# Substitutions in a minibinder against protein kinase C delta type-like

The target is protein kinase C delta type-like, from Hyloidea.

Target sequence: MPCSTHVLLGLEYLSCGDLDQLLQSKGRLDVNSTRFYAAEMVCGIQHLHAKGIIHRDLKPENILVAETGHVKITDFGLALENMHGDRTATDHAGTEGYIAPEMDAGEEYNAAVDWFSFGVIINKMITGEREYKPKLFNESTSGAKNIILQSDSCNFSQ

Starting binder sequence: MSKKTRELLEYILESLEKIDDDEDADEKDYKELFKILRKEMAEFFENGNVDPAIAVIFAPVAYVGGEDPKEVVKELKEDIKEILKNN

Folding the sequences together gives this model.
């Protein structure tokens, strides 16, 4: 039970809460929060991929936010295993709005589909929009540029 | 910004400038370019060179649905140039 050890404080810490719930509550996130959550997800995705796992259903609902502010990727029901090297897949999976174009097209795909989904999540954190919009880099997306300029975000030594 | 991140952004920018300067490029050419760029960016991430802001530009590079690809390219070029200028 992800929330059980923090019952007294944990109801608002509710580590069972997810990024979608947080975004519904706040609309969008400030640059520091976005940078922190993005770095956590990057490390999580790299960890999965190093183990030959492609998640295939990354979305805010599947990113749990712990009381510490750390995140956890959950819900591996659509995940593929043993995806090392040049291996590819062609079957369709995921949630509308987060599915990489190559997967939607029925083409061969690899772990890159998770990075597409991650990009959509980042966009939603910055802009509050679930889907990509052509005007992604307006004032609401200037935070992404600041994240780049201020961050060696997934520094393995930290 | 890391040197590897800068090199990737410069590569993407050059590729976008080339297709934008190609008056004969059609929708199929743009889709093919975006497919190549998605592959390059994914490989960049797999090599441990992940920067969240690069992930953000990944979605525009991948998305070619109901939007004018020339407009997407124009906006993406401007954003990459601003990122490179500020670092």

None of these binders has been made or assayed; all structures and binding effects are predictions.

1. Glu46Gly and Ala59Met change helices 2 and 3 of the starting binder, the first parent. Glu46 hydrogen-bonds to target His49 and Trp115, while Ala59 just grazes target Gly119 and Tyr132. The pair is expected to weaken binding and is dropped. No reliable bound structure emerges. Lost hydrogen bonds, a more flexible helix or crowding by methionine could each be responsible.

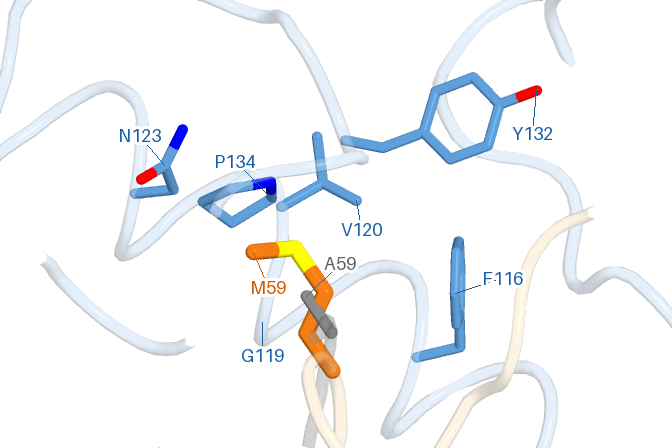
Ala59Met, with the old side chain in gray, the new in orange, and target residues including Gly119, Asn123 and Tyr132 in blue. Dashes in these pictures mark polar contacts in a single prediction; the text counts only contacts that most of the models share.

2. Ile36Glu alters a helix 2 residue with no lasting target contact, and Pro60Ala a helix 3 residue that rests on target Tyr132. Predicted association is on par with the parent, which stays. Ala60 still meets target Tyr132, although binder Tyr63 no longer does, so the proline ring appears dispensable.

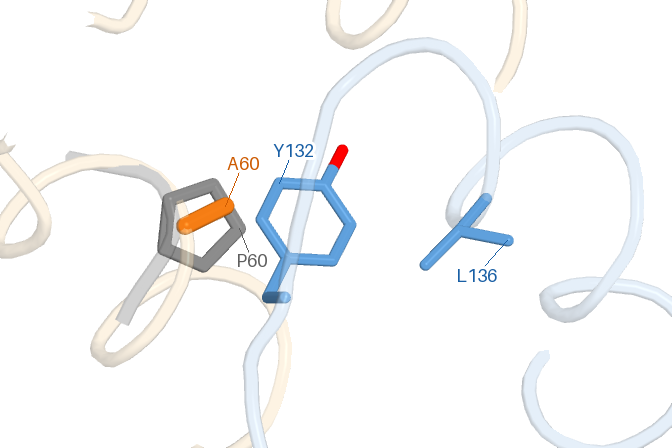
Pro60Ala beside target Tyr132 and Leu136.

3. Glu46Ile, on its own, replaces the glutamate that lies against target His49 and hydrogen-bonds to it and to target Trp115. The computed verdict is detrimental, and the parent is kept. The variant cannot be placed on the target with confidence. An isoleucine side chain makes no hydrogen bonds, which suggests that the polar links of Glu46 help hold the binder in position.

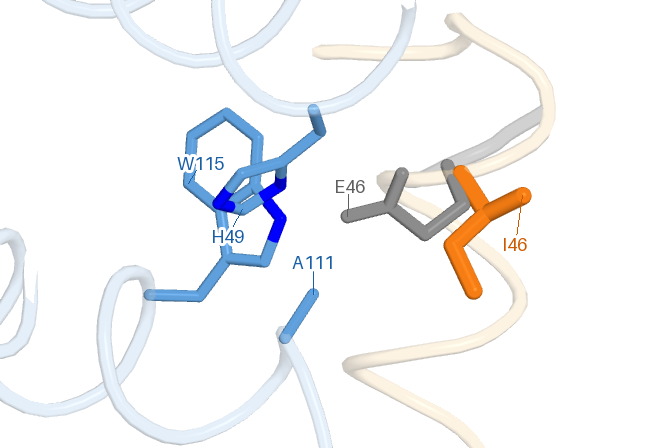
Glu46Ile laid onto the parent's pose, with target His49, Ala111 and Trp115.

4. Glu46Val changes the same glutamate, and Ile83Ala shortens a helix 4 side chain touching target Ile148. When the pair is modeled, the complex is destabilized, so neither is retained. Again there is no dependable pose. Valine shares isoleucine's lack of a polar tip, a likely cause, though the smaller residue at 83 may contribute.

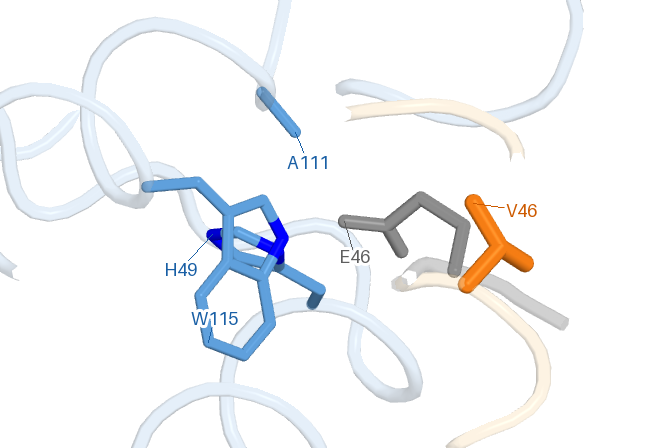
Glu46Val superimposed on the parent's pose, near target His49, Ala111 and Trp115.

5. Ala59Glu puts a charge in helix 3, where alanine lightly brushes target Gly119 and Tyr132. By prediction, the binder may well bind just as before, and the parent stands. Glu59 makes a backbone hydrogen bond with target Tyr132 and a salt bridge with target Lys145. However, the binder shifts, parting its Ala55 from target Phe118 and its Val56 from target Phe137 and Ala144. The gains and losses probably cancel.

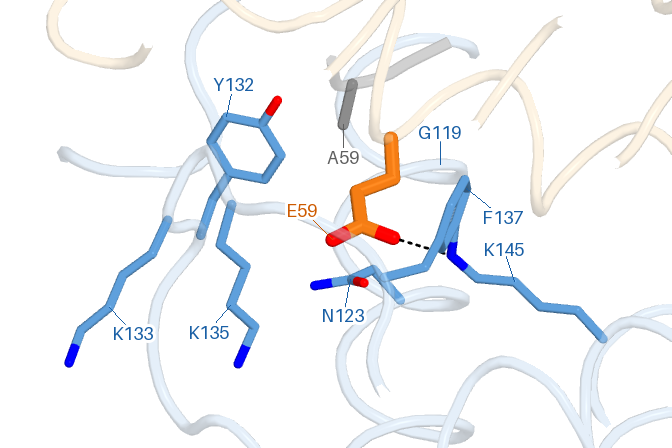
Ala59Glu among target residues including Tyr132, Phe137 and Lys145.

6. Arg38Tyr and Ala53Asn come together. Arg38, in helix 2, touches target Pro101 and forms a salt bridge with target Glu102; Ala53, in helix 3, touches target Ile148. The pair is expected to improve binding greatly, and this variant becomes the parent. Tyr38 lies against target Pro101, Ala112 and Phe116 and hydrogen-bonds to target Glu102, while Asn53 has no steady partner. In the shifted pose, binder Phe45 also reaches target Val42. Tyrosine plausibly suits this patch by covering nonpolar surface while keeping a polar link, but neither substitution is examined alone.

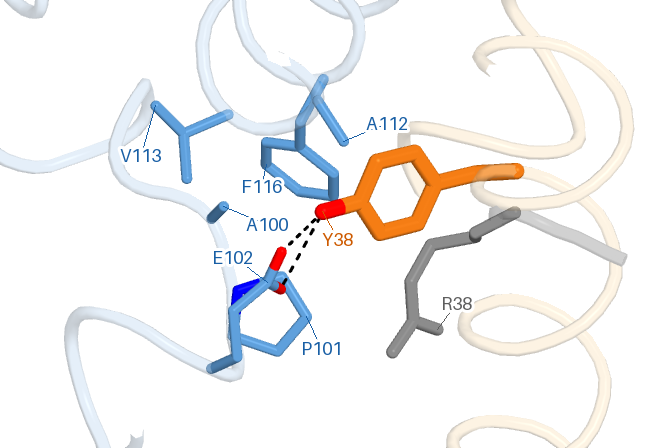
Arg38Tyr with target Pro101, Glu102, Ala112 and Phe116.

7. Gly48Ser changes a loop residue that skims target Gln46, and Asp79Val a helix 4 residue resting on target Phe137. Modeled association matches that of the parent, which is retained. Ser48 makes no persistent contact, and Val79 touches target Phe137 and Ile148. The binder moves, and its Asn49 loses a backbone hydrogen bond with target Gln46, perhaps offsetting the added nonpolar contact.

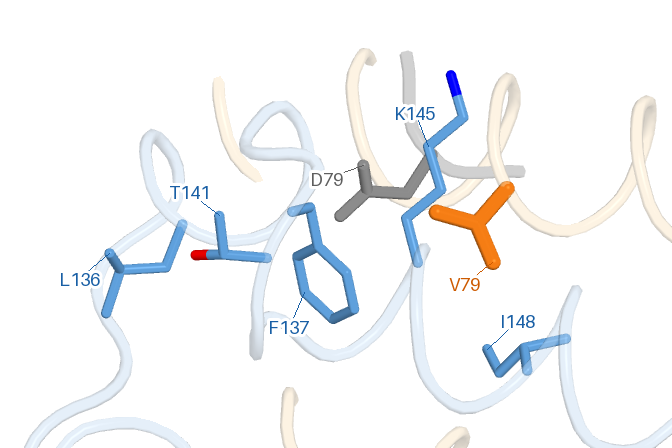
Asp79Val near target Phe137, Lys145 and Ile148.

8. Ala42Trp and Asp79Tyr introduce aromatic rings. Ala42, in helix 2, sits against target Ala112 and Trp115, and Asp79 against target Phe137. The predicted verdict is strongly detrimental, and both are discarded. The new residues keep the same partners, but the pose shifts. Binder Lys35 loses its salt bridge to target Glu107, and binder Tyr38 trades its contact with target Pro101 and hydrogen bond to target Glu102 for bonds to the target backbone. Tryptophan may be wedging helix 2 out of place, though Tyr79 could share the blame.

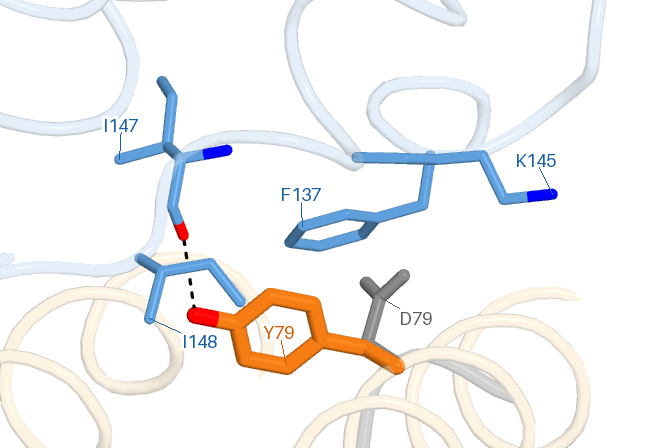
Asp79Tyr with target Phe137 and Ile148, the parent laid onto the new pose.

9. Ala42Met and Phe45Trp enlarge neighbors on helix 2. Ala42 touches target Ala112 and Trp115; Phe45 touches target Val42 and Trp115 and has a backbone hydrogen bond with target Gln46. In the model the complex is severely destabilized, so the parent remains. No trustworthy pose is found. A reasonable inference is that the surface around target Trp115 lacks room for one or both larger side chains.

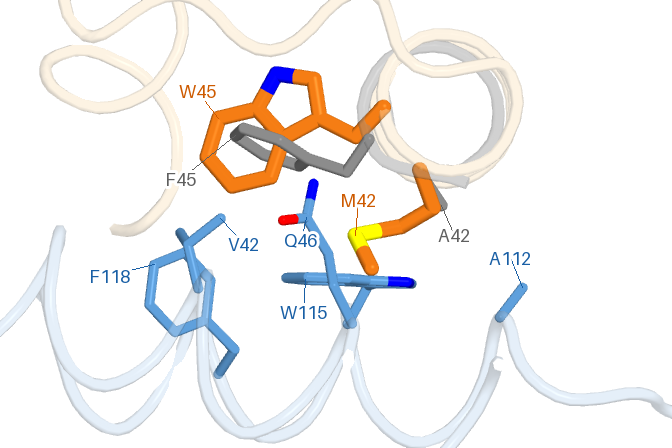
Phe45Trp and Ala42Met laid onto the parent's pose, with target Val42, Ala112 and Trp115.

10. Lys35Ile replaces the helix 2 lysine that pairs with target Glu107. The binder is predicted to hold the target about as avidly as before, and the substitution is not adopted. Ile35 leans on target Pro101 in a shifted pose. The salt bridge seems replaceable, possibly because nonpolar contact makes up for it.

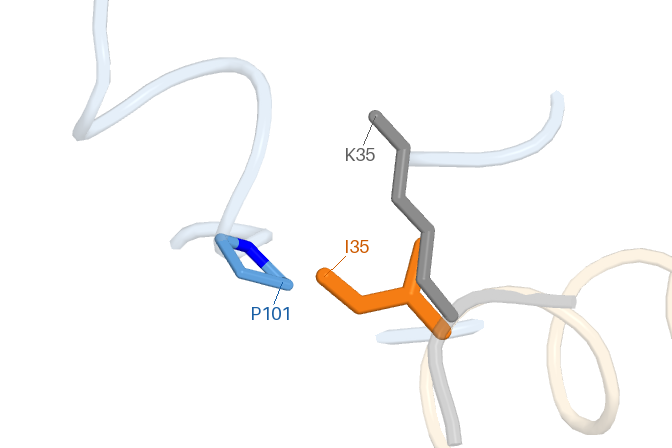
Lys35Ile and target Pro101, with the parent laid onto the new pose.

11. Asn47Gln lengthens a helix 2 residue with no stable target contact, and Phe58Ile replaces a helix 3 ring lying against target Trp115 and Phe118. Together they are expected to improve binding, and both pass into the new parent. Gln47 remains unengaged, and Ile58 touches the same aromatic residues. The smaller hydrophobic side chain may fit more comfortably, but the contacts do not explain the gain or show which substitution supplies it.

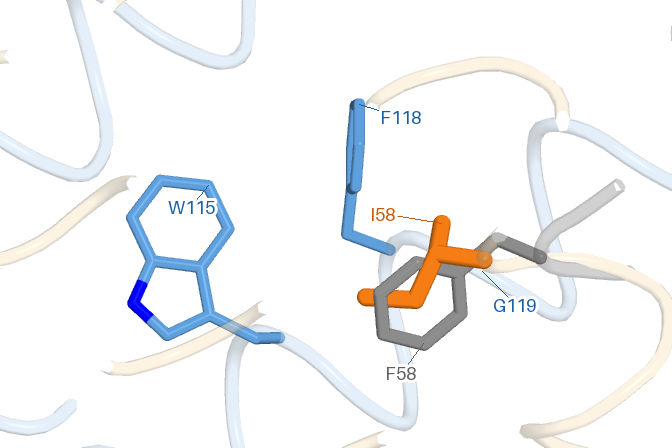
Phe58Ile with target Trp115, Phe118 and Gly119.

12. Asn49Asp alters a loop residue that has a backbone hydrogen bond with target Gln46, and Pro52Leu a helix 3 residue touching target Arg35. Computed association is level with the parent, so neither is carried forward. Asp49 has no regular partner, while the backbone of Leu52 bonds to that of target Leu149. The pose changes enough to separate binder Ile58 from target Trp115. Contacts appear to be exchanged without net benefit.

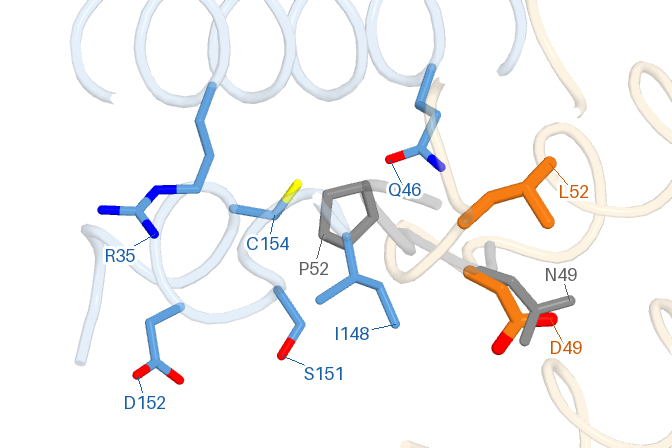
Pro52Leu and Asn49Asp with target residues including Arg35, Gln46 and Ile148.

13. Val56Leu extends a helix 3 side chain that touches target Phe137. The modeled verdict is beneficial, making this variant the parent. Leu56 now lies against target Arg35. Leucine's longer reach probably lets it use the hydrocarbon stretch of that arginine, and it also tends to favor a helix more than valine does.

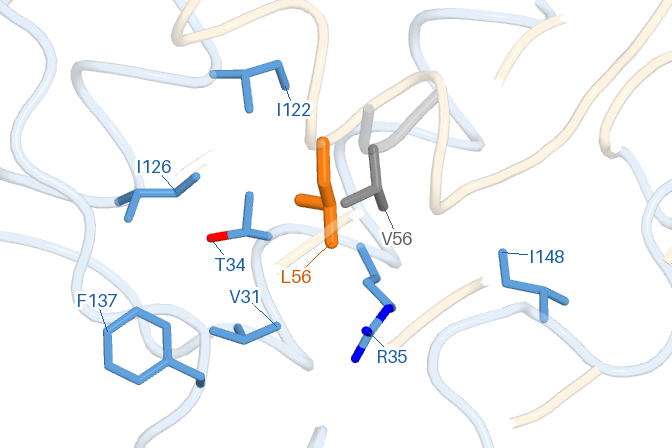
Val56Leu amid target Thr34, Arg35, Ile122 and Phe137.

14. Lys39Leu replaces a helix 2 lysine that forms a salt bridge with target Glu102, and Ala59Val enlarges a residue now touching target Ile122 and Asn123. Modeling gives a less stable complex, and the parent is kept. Leu39 only grazes target Glu102 and Ala112, Val59 keeps alanine's partners, and binder Lys35 slips off target Pro101. The missing charge pair is a plausible cause, though a branched residue at 59 may also cost something.

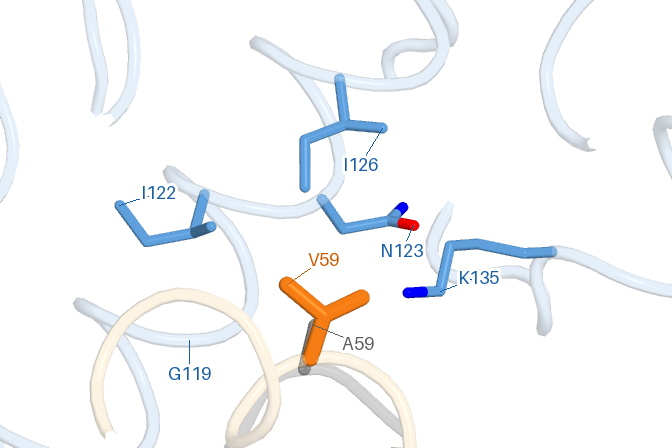
Ala59Val with target Ile122 and Asn123, the parent superimposed on the new pose.

15. Glu46Pro changes the hydrogen-bonding partner of target His49 and Trp115, and Gly48Leu the loop glycine in slight contact with target Gln46. The prediction is that this binder may well bind far less avidly, and it is set aside. Pro46 holds no steady contact, and Leu48 hardly reaches target Gln46. As the pose shifts, binder Lys39 loses its salt bridge and binder Phe45 leaves target Val42. Proline removes the glutamate's hydrogen bonds and may distort helix 2; losing glycine could also strain the loop.

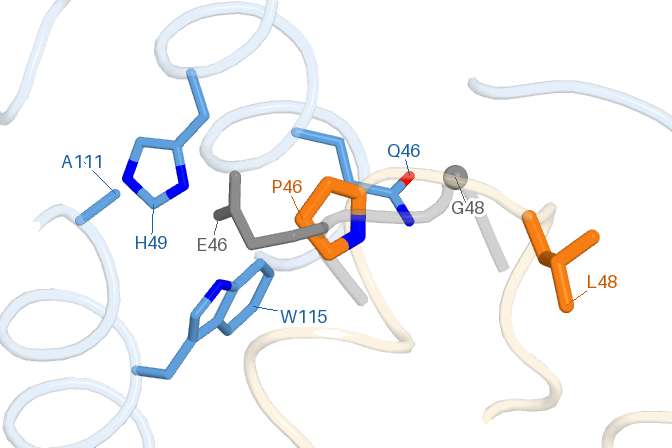
Glu46Pro and Gly48Leu with target Gln46, His49 and Trp115.

16. Pro52Val and Ala55Leu both fall in helix 3, where Pro52 touches target Arg35 and Ala55 touches target Phe118. They are expected to weaken binding and are not kept. The binder takes up a different pose, with Val52 lacking a consistent contact and Leu55 against target Ile148. Leucine may be too large for alanine's place, but its effect cannot be separated from the loss of proline.

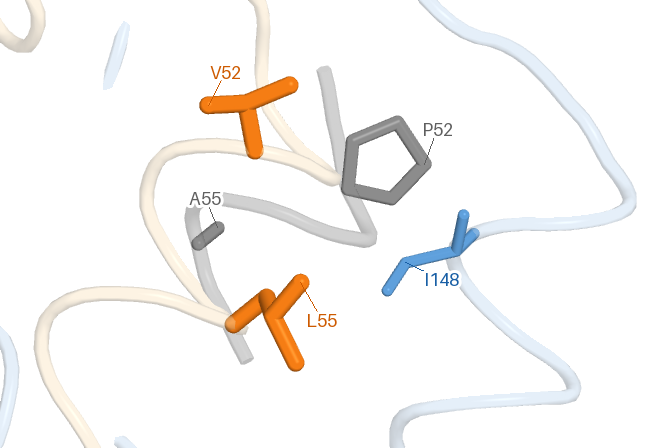
Ala55Leu and Pro52Val with target Ile148, the parent laid onto the new pose.

17. Glu67Gln neutralizes a loop residue that rests against target Lys133. Predicted association is favored over the parent, and the substitution is carried forward. Gln67 has no lasting target contact, but binder Ile57 and Glu82 both gain contact with target Phe137. The benefit may be indirect, with release of the loop letting helices 3 and 4 settle around that ring.

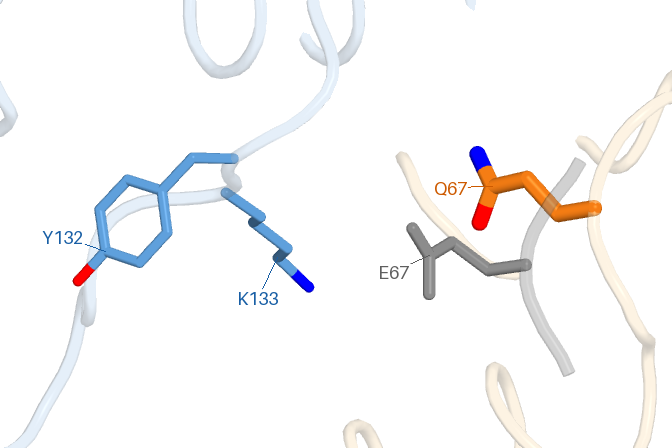
Glu67Gln beside target Tyr132 and Lys133.

18. Tyr38Gln and Phe45Val replace aromatic residues in helix 2. Tyr38 touches target Pro101, Ala112 and Phe116 and hydrogen-bonds to target Glu102; Phe45 touches target Val42 and Trp115. The computed verdict is strongly detrimental, leaving the parent in place. No credible bound arrangement results. The smaller side chains probably cannot cover the same nonpolar surface, although their separate effects are unknown.

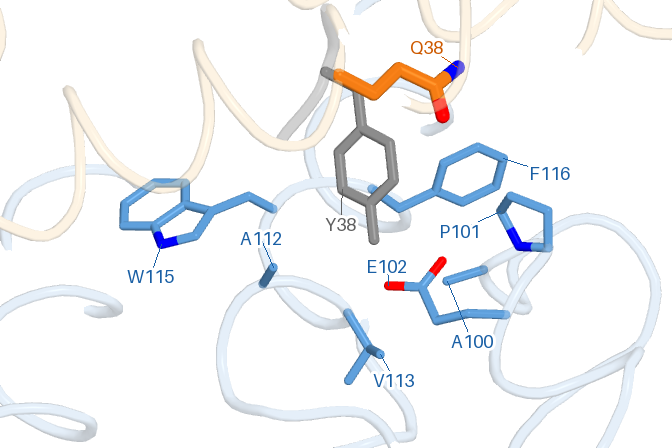
Tyr38Gln laid onto the parent's pose, with target Pro101, Glu102, Ala112 and Phe116.

The best design overall is variant 17, which carries Arg38Tyr, Asn47Gln, Ala53Asn, Val56Leu, Phe58Ile and Glu67Gln. It is predicted to bind far better than the starting binder, and its interface is modeled with confidence.

Final sequence: MSKKTRELLEYILESLEKIDDDEDADEKDYKELFKILYKEMAEFFEQGNVDPNIALIIAPVAYVGGQDPKEVVKELKEDIKEILKNN

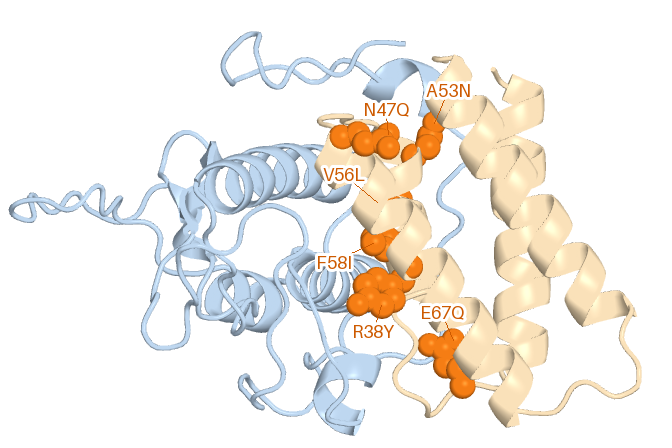
The whole final complex, with the target in pale blue, the binder in pale orange and the side chains that differ from the start as orange spheres.

The predictions favor a binder anchored by helix 2. They favor tyrosine at 38, covering target Pro101, Ala112 and Phe116 while bonding to target Glu102, and lysine at 39 to pair with that same glutamate. Around target Trp115, they prefer a small residue at 42, phenylalanine at 45 and glutamate at 46, which also bonds to target His49. Of these positions, only 46 is examined by a single substitution; the other preferences are inferred from pairs.

In helix 3, the predictions favor medium-sized aliphatic residues, with leucine at 56 against target Thr34, Arg35 and Phe137, and isoleucine at 58 against target Trp115 and Phe118. Alanine suffices at 55 and 59. Neutral glutamine is preferred to glutamate at loop position 67, in a pose where binder Ile57, Asp79, Glu82 and Ile83 all meet target Phe137.

The predictions argue against giving up the hydrogen bonds at 46, removing both aromatic rings at 38 and 45, and, on the evidence of paired substitutions, adding bulk at 42 or 55. They also give little reason to pursue a new salt bridge or hydrophobic contact if making it pulls the binder away from contacts it already has.